User: The target is an RCK C-terminal domain-containing protein from Xanthomonadales, possibly a single domain of it: MTGCASLGNPRSNERLGWVKAIIEGAAITDRATHPCVAPLGAGEITAHRWVVVGIPHGRYRRMHTVMLPDAITVAKGDRVLINTADCAVPLRRSE

The starting design is a 65-residue minibinder: PSDAEIERTVNKFVNGRLDDFTLAMFLDELDDSTVANRALFKRLLKERGGYKAYLRKLKEMDAQQ

Folding the sequences together gives this model.
């Protein structure tokens, strides 16, 4: 949040979501359908674990698959913050 | 979700103790579950006088887009 263009910015893409699943990079199917996965090589994808994050969108939900930073531990149902427009912004815990 | 979780969620909602984020997360779990679970949720809401408030809440959440 410090120095982030999204701090107090109405155009912020930082979104609160929940951990729906934690998956190994090798288990990801349909890589092209996941914006944060698609540009990466297979080696980089498989070197990490990934989080399927559910984000409320009105009465519906959107799912985003983002990289789980090595230093962070999460479980299903945990609240997390992700940037839906910038895959370089690491997932962080919200609780 | 279990029957107990569904009942707890309904009770929290009707008592005004369930935030919108938690409701959205629960609805996602409910949508991924069985017809019986979805029916139980609706039935309990109706029995406990929360169904109209629930529909209003969904409309509010959509408007906050």
């Amino acid at each position: 949040m410090t120095g982030c263009a999204s701090l107090g910015n109405p155009r912020s893409n930082e979104r609160l979501g929940w951990v729906k699943a934690i998956i190994e990079g090798a288990a990801i199917t349909d890589r092209a359908t996941h914006p944060c996965v698609a540009p990466l090589g297979a080696g980089e994808i498989t070197a990490h674990r990934w989080v399927v994050v559910g984000i409320p969108h009105g009465r519906y939900r959107r799912m985003h698959t983002v990289m789980l930073p090595d230093a962070i531990t999460v479980a299903k149902g945990d609240r997390v913050l992700i940037n839906t427009a910038d895959c370089a912004v690491p997932l962080r815990r919200s609780e | 979700p279990s029957d107990a979780e569904i009942e707890r969620t309904v009770n929290k909602f009707v008592n005004g103790r369930l935030d919108d984020f938690t409701l959205a997360m629960f609805l996602d779990e409910l949508d991924d579950s069985t017809v019986a679970n979805r029916a139980l949720f609706k039935r309990l809401l109706k029995e406990r006088g929360g169904y109209k408030a629930y529909l209003r809440k969904l409309k509010e959440m959509d408007a906050q887009q």

Where do they meet?

Model: Mostly on the target's strands. Its Leu16, Gly17, Trp18, Pro56 and Gly77 offer a packing surface, accompanied by the positively charged Lys20, Arg61 and Arg79. Binder helix 2 covers this area, while helix 4 and the tail meet target His57 and the loop residues Gly58 and Arg59. All structures and binding outcomes here are computed predictions, not assay results.

User: Binder Lys52, in helix 4, has no steady target contact. Is p.Lys52Glu tolerated without loss of affinity?

Model: Yes, predicted affinity is essentially unchanged. Glutamate makes no lasting contact either, which probably explains why reversing the charge matters little. The starting sequence remains the working design, which is replaced only when a mutant improves on it.

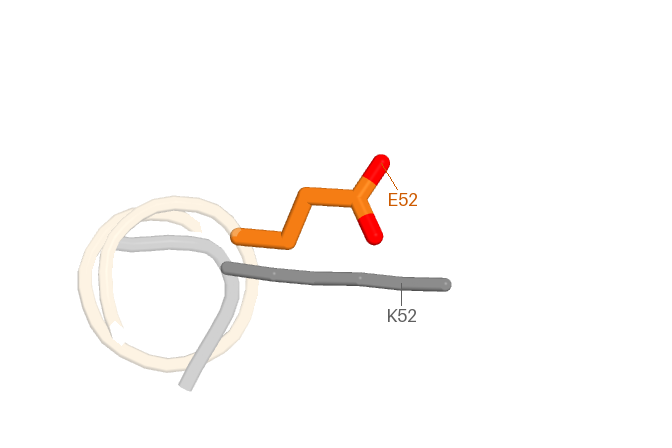
The p.Lys52Glu change, with the old side chain gray and the new one orange; target residues, otherwise blue, are too distant to appear. These views use one predicted model apiece and draw its polar contacts as dashes; only those that persist from model to model count as bonds in the text.

User: Binder Met25, in helix 2, rests against target Trp18 and Gly77. Can p.Met25Phe be regarded as beneficial for engaging the target?

Model: No, it is predicted to be inconsequential. Phenylalanine meets the same residues, and binder Ala24 now touches target Trp18. One hydrophobic group seems to stand in for another, and methionine stays.

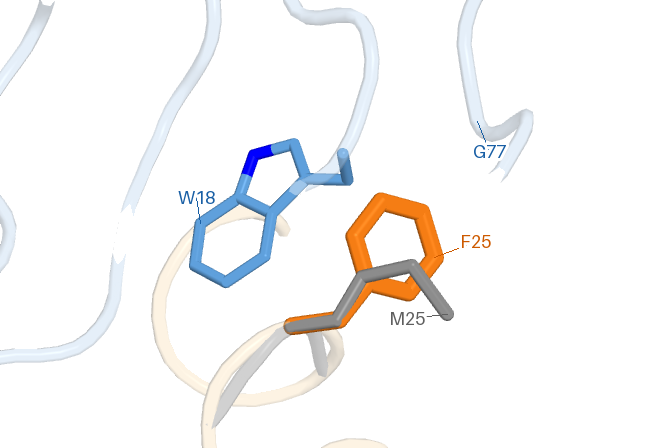
The p.Met25Phe change beside target Trp18 and Gly77, with the old binder laid onto the new pose.

User: Binder Asp62, in helix 4, lies against target Arg59 and hydrogen-bonds to its backbone. Does the p.Asp62Gln mutant outperform the working design?

Model: No, they are predicted to bind alike, so aspartate stays. Glutamine only grazes target Gly58 and Arg59, but binder Asp31 gains a salt bridge to that arginine, possibly offsetting the lost hydrogen bond.

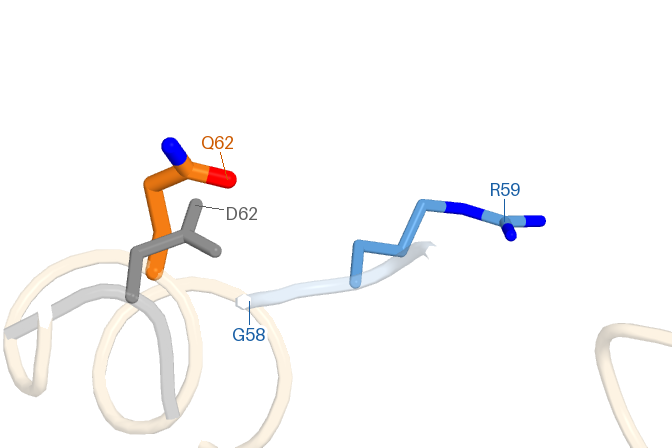
The p.Asp62Gln change with target Gly58 and Arg59.

User: Might p.Asp62Phe, replacing that same partner of target Arg59, be expected to weaken binding?

Model: Yes, poorer binding is expected, and the change is dropped. The mutant cannot be placed reliably on the target, so its contacts are unknown. A bulky nonpolar ring may be ill suited to this polar spot.

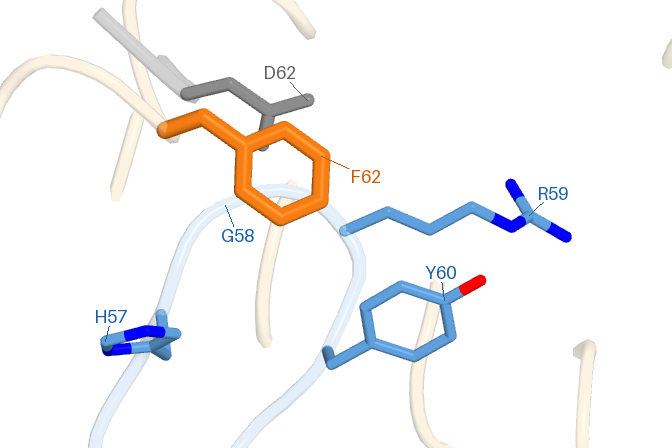
The p.Asp62Phe change with target His57, Gly58, Arg59 and Tyr60.

User: Gln65, the binder's last residue, touches target His57 and hydrogen-bonds to its side chain and backbone. Is p.Gln65Asp tolerated?

Model: Yes, with computed affinity about the same. Aspartate loses the backbone bond but keeps the other interactions, suggesting that this bond contributes little. The working design retains glutamine.

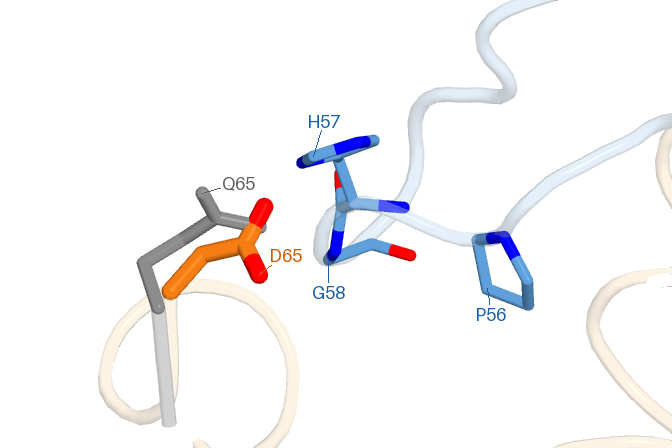
The p.Gln65Asp change near target Pro56, His57 and Gly58.

User: Binder Asp28, in helix 2, sits against target Trp18 and Arg61 and forms salt bridges with target Lys20 and Arg61. Can p.Asp28Glu be considered beneficial?

Model: No, it is predicted to be detrimental, and aspartate stays. No dependable bound arrangement emerges. Since the charge is conserved, the extra methylene may be hard to accommodate among these large target side chains.

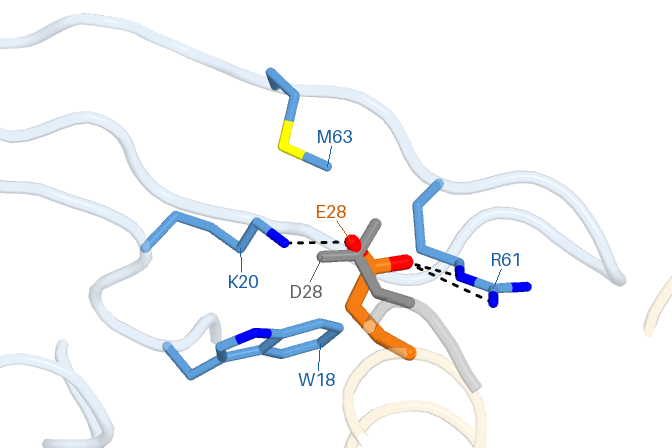
The p.Asp28Glu change among target Trp18, Lys20, Arg61 and Met63.

User: Asp19, in a binder loop, forms a salt bridge with target Arg79. Does the p.Asp19Thr mutant outperform the working design?

Model: No, their modelled binding is alike, and the change is not kept. Threonine merely brushes the arginine. The salt bridge appears dispensable, as ion pairs often are when water competes for them.

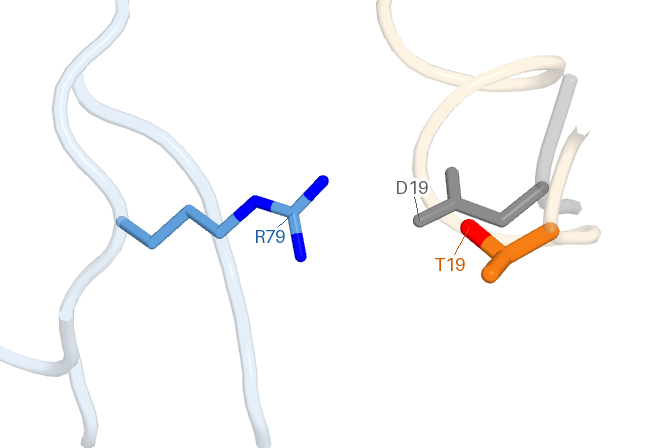
The p.Asp19Thr change beside target Arg79.

User: Binder Met61, in helix 4, leans on target Gly58. Might the p.Met61Leu mutant bind more poorly?

Model: No, it is expected to bind better, and Leu61 enters the working design. It touches the same glycine, so the contacts alone do not explain the gain. Leucine favors helices and is less flexible than methionine, which may steady this part of the binder.

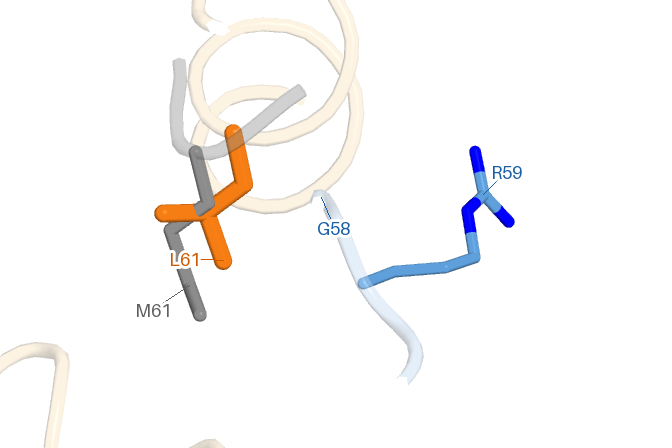
The p.Met61Leu change with target Gly58 and Arg59.

User: In this working design, binder Met25 contacts target Trp18. Is p.Met25Tyr tolerated without loss of affinity?

Model: Yes, and predicted affinity even improves, so Tyr25 is carried forward with Leu61. Tyrosine covers target Trp18 and Gly77, and binder Ala24 also reaches that tryptophan. Phenylalanine makes the same contacts without benefit, so an aromatic ring alone is an insufficient explanation. The hydroxyl, or the presence of binder Leu61, may make the difference.

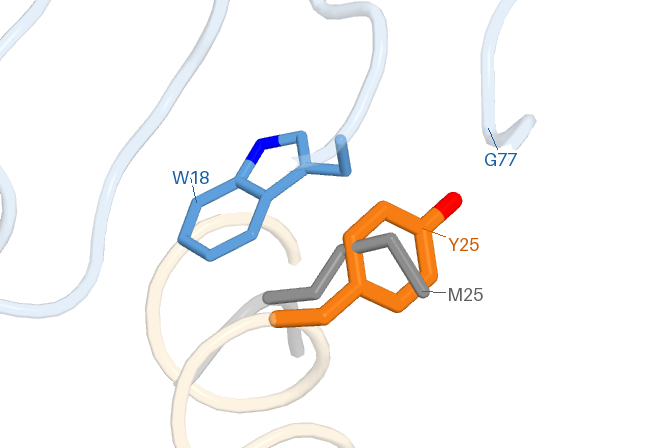
The p.Met25Tyr change beside target Trp18 and Gly77.

User: Binder Asp62 now has a salt bridge to target Arg59, besides its packing and backbone hydrogen bond. Can p.Asp62Glu be regarded as beneficial?

Model: No, it is predicted to be strongly detrimental, so aspartate stays. Glutamate preserves the packing and salt bridge but loses the backbone bond. Its greater length may distort the fit, although the similarly long glutamine loses that bond harmlessly in the starting design. The cost may therefore depend on charge or on the surrounding changes.

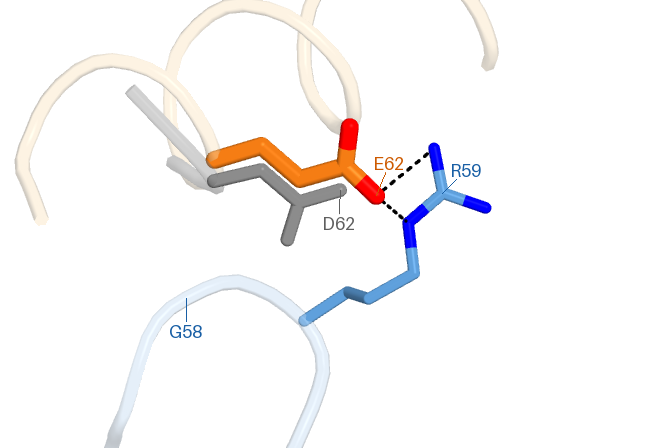
The p.Asp62Glu change with target Gly58 and Arg59.

User: Binder Leu61 rests on target Gly58. Does the p.Leu61Lys mutant outperform the working design?

Model: No, it is predicted to underperform by a wide margin, and leucine remains. Its position on the target is uncertain. Unlike leucine or methionine, lysine brings a positive charge, which may be unwelcome near target Arg59.

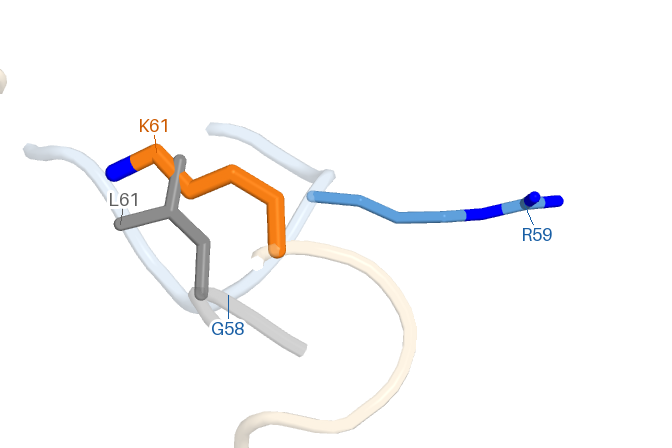
The p.Leu61Lys change with target Gly58 and Arg59.

User: Binder Phe21, in helix 2, nestles among target Leu16, Gly17, Trp18, Pro56 and Arg79. Might the p.Phe21His mutant bind more poorly?

Model: Yes, poorer binding is expected, so phenylalanine stays. Histidine loses target Pro56 while keeping the other contacts, and binder Glu29 gains a salt bridge to target Lys76. The smaller, more polar ring probably covers this largely nonpolar patch less well.

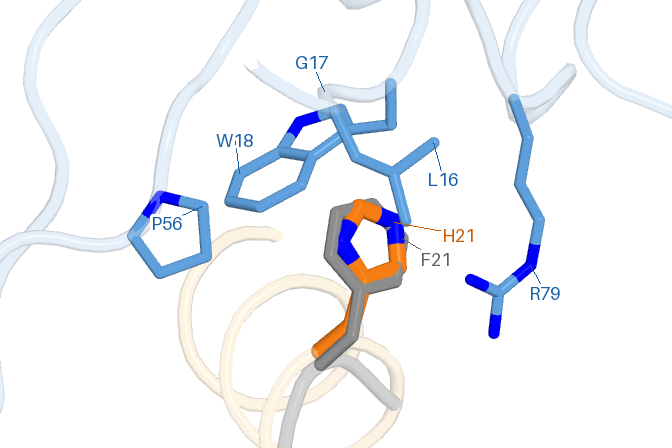
The p.Phe21His change among target Leu16, Gly17, Trp18, Pro56 and Arg79.

User: Binder Ala24, also in helix 2, touches target Trp18 and Pro56. Is p.Ala24His tolerated without loss of affinity?

Model: Yes, and predicted affinity improves greatly, so His24 joins Tyr25 and Leu61 in the working design. Histidine keeps alanine's contacts, reaches target Arg59 and Arg61, and hydrogen-bonds to the backbone of target Gly58, which binder Leu61 no longer touches. The ring probably fills space that alanine leaves empty while offering a polar edge to the loop.

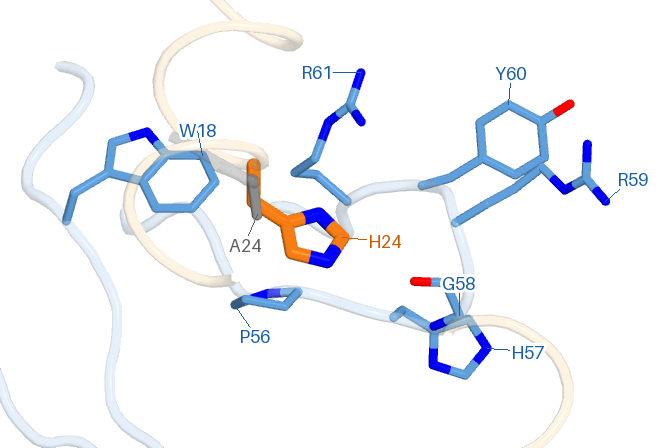
The p.Ala24His change with target Trp18 and the stretch from Pro56 to Arg61.

User: Binder Asp28 still lies against target Trp18 and Arg61, with a salt bridge now only to target Lys20. Can p.Asp28Ser be considered beneficial?

Model: No, its computed effect is negligible, and it is not adopted. Serine touches target Trp18 and hydrogen-bonds to target Lys20, while binder His24 loses its bond to target Gly58. Binder Glu29 gains a salt bridge to the lysine, perhaps compensating. Alongside the glutamate result, this suggests that compactness matters more than charge here.

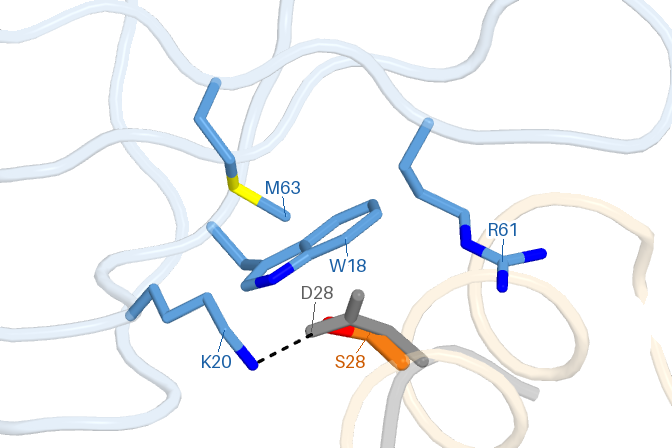
The p.Asp28Ser change among target Trp18, Lys20, Arg61 and Met63.

User: Binder Thr22, in helix 2, hydrogen-bonds to target Arg79 in the starting design but now only skims it. Does the p.Thr22Met mutant outperform the working design?

Model: No, they are predicted to perform alike, so threonine stays. Methionine hardly reaches the arginine either, and binder Asp28 loses its packing against target Arg61. Position 22 seems peripheral.

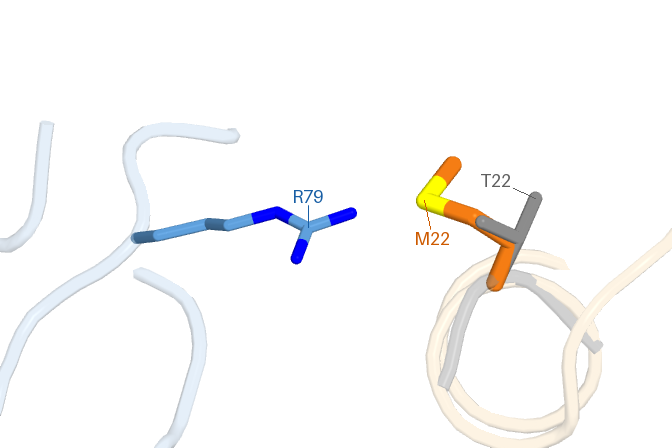
The p.Thr22Met change beside target Arg79.

User: Binder Phe21 still contacts target Leu16, Gly17, Trp18, Pro56 and Arg79. Might p.Phe21Trp be expected to weaken binding?

Model: No, similar binding is expected, and phenylalanine is retained. Tryptophan keeps all those contacts, though binder His24 loses its bond to target Gly58. Either large hydrophobic ring apparently covers the patch better than histidine does.

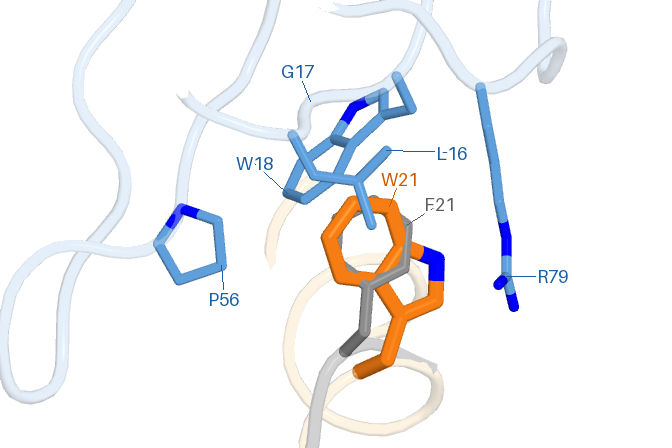
The p.Phe21Trp change among target Leu16, Gly17, Trp18, Pro56 and Arg79.

User: Binder His24 fits against target Trp18, Pro56, Arg59 and Arg61 and bonds to the backbone of target Gly58. Is p.His24Phe tolerated?

Model: No, a large loss of affinity is predicted, so histidine stays. Phenylalanine touches target Trp18, Pro56, Gly58 and Arg59 but loses the hydrogen bond and the contact with target Arg61. Binder Leu61 also leaves target Arg59, while binder Asp19 regains its salt bridge to target Arg79. Other mutants lose the hydrogen bond harmlessly, so histidine's size and polarity probably matter beyond that bond.

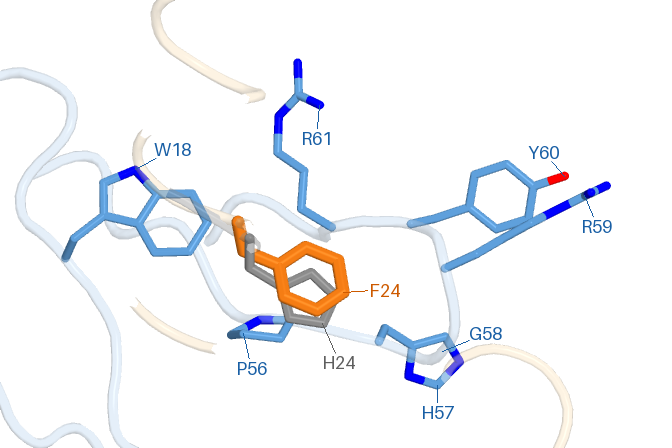
The p.His24Phe change with target Trp18 and the stretch from Pro56 to Arg61.

User: Binder Asp32, in helix 2, forms a salt bridge with target Lys20. Can p.Asp32Glu be regarded as beneficial?

Model: No, it is predicted to be inconsequential, and aspartate remains. Glutamate makes the same salt bridge, presumably because the flexible lysine adapts to either length.

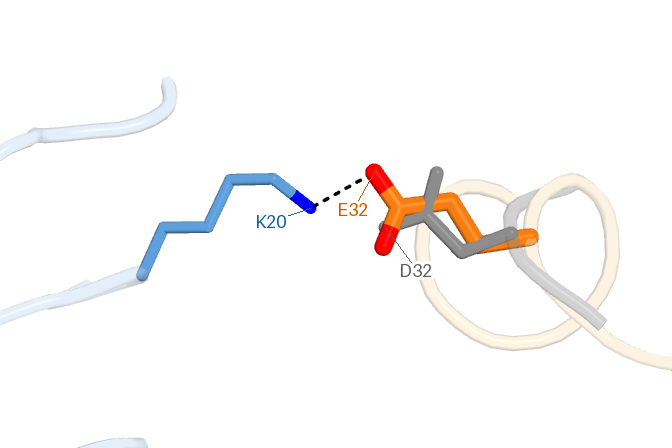
The p.Asp32Glu change beside target Lys20.

User: Which design ranks best overall?

Model: The one combining p.Ala24His, p.Met25Tyr and p.Met61Leu. It is predicted to bind far better than the starting design, and its interface is modelled with confidence.

Its sequence is: PSDAEIERTVNKFVNGRLDDFTLHYFLDELDDSTVANRALFKRLLKERGGYKAYLRKLKELDAQQ

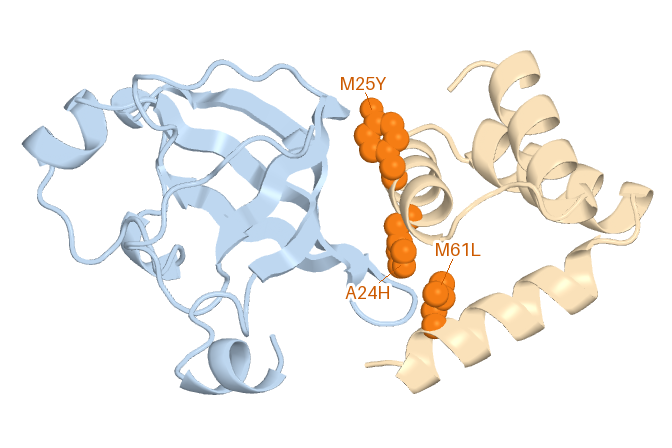
The whole final complex, with the target pale blue, the binder pale orange and side chains that differ from the start as orange spheres.

User: What does this target want from a binder?

Model: The predictions favor a helix that covers target Trp18 and Pro56 with rings: phenylalanine or tryptophan at binder position 21, histidine at 24 and tyrosine at 25. Further along, they favor a short polar residue at 28, aspartate or serine. Either acid serves at 32, opposite target Lys20, and binder Asp31, which is not varied, pairs with target Arg61. In helix 4, they favor leucine at 61 and aspartate at 62, which join binder Leu58 against target Arg59.

The changes tried at binder positions 19, 22, 52 and 65 make little predicted difference. The predictions disfavor histidine at 21, phenylalanine at 24, glutamate at 28, lysine at 61, and glutamate or phenylalanine at 62. Although the site is positively charged, matching its charge appears insufficient unless the side chain also fits.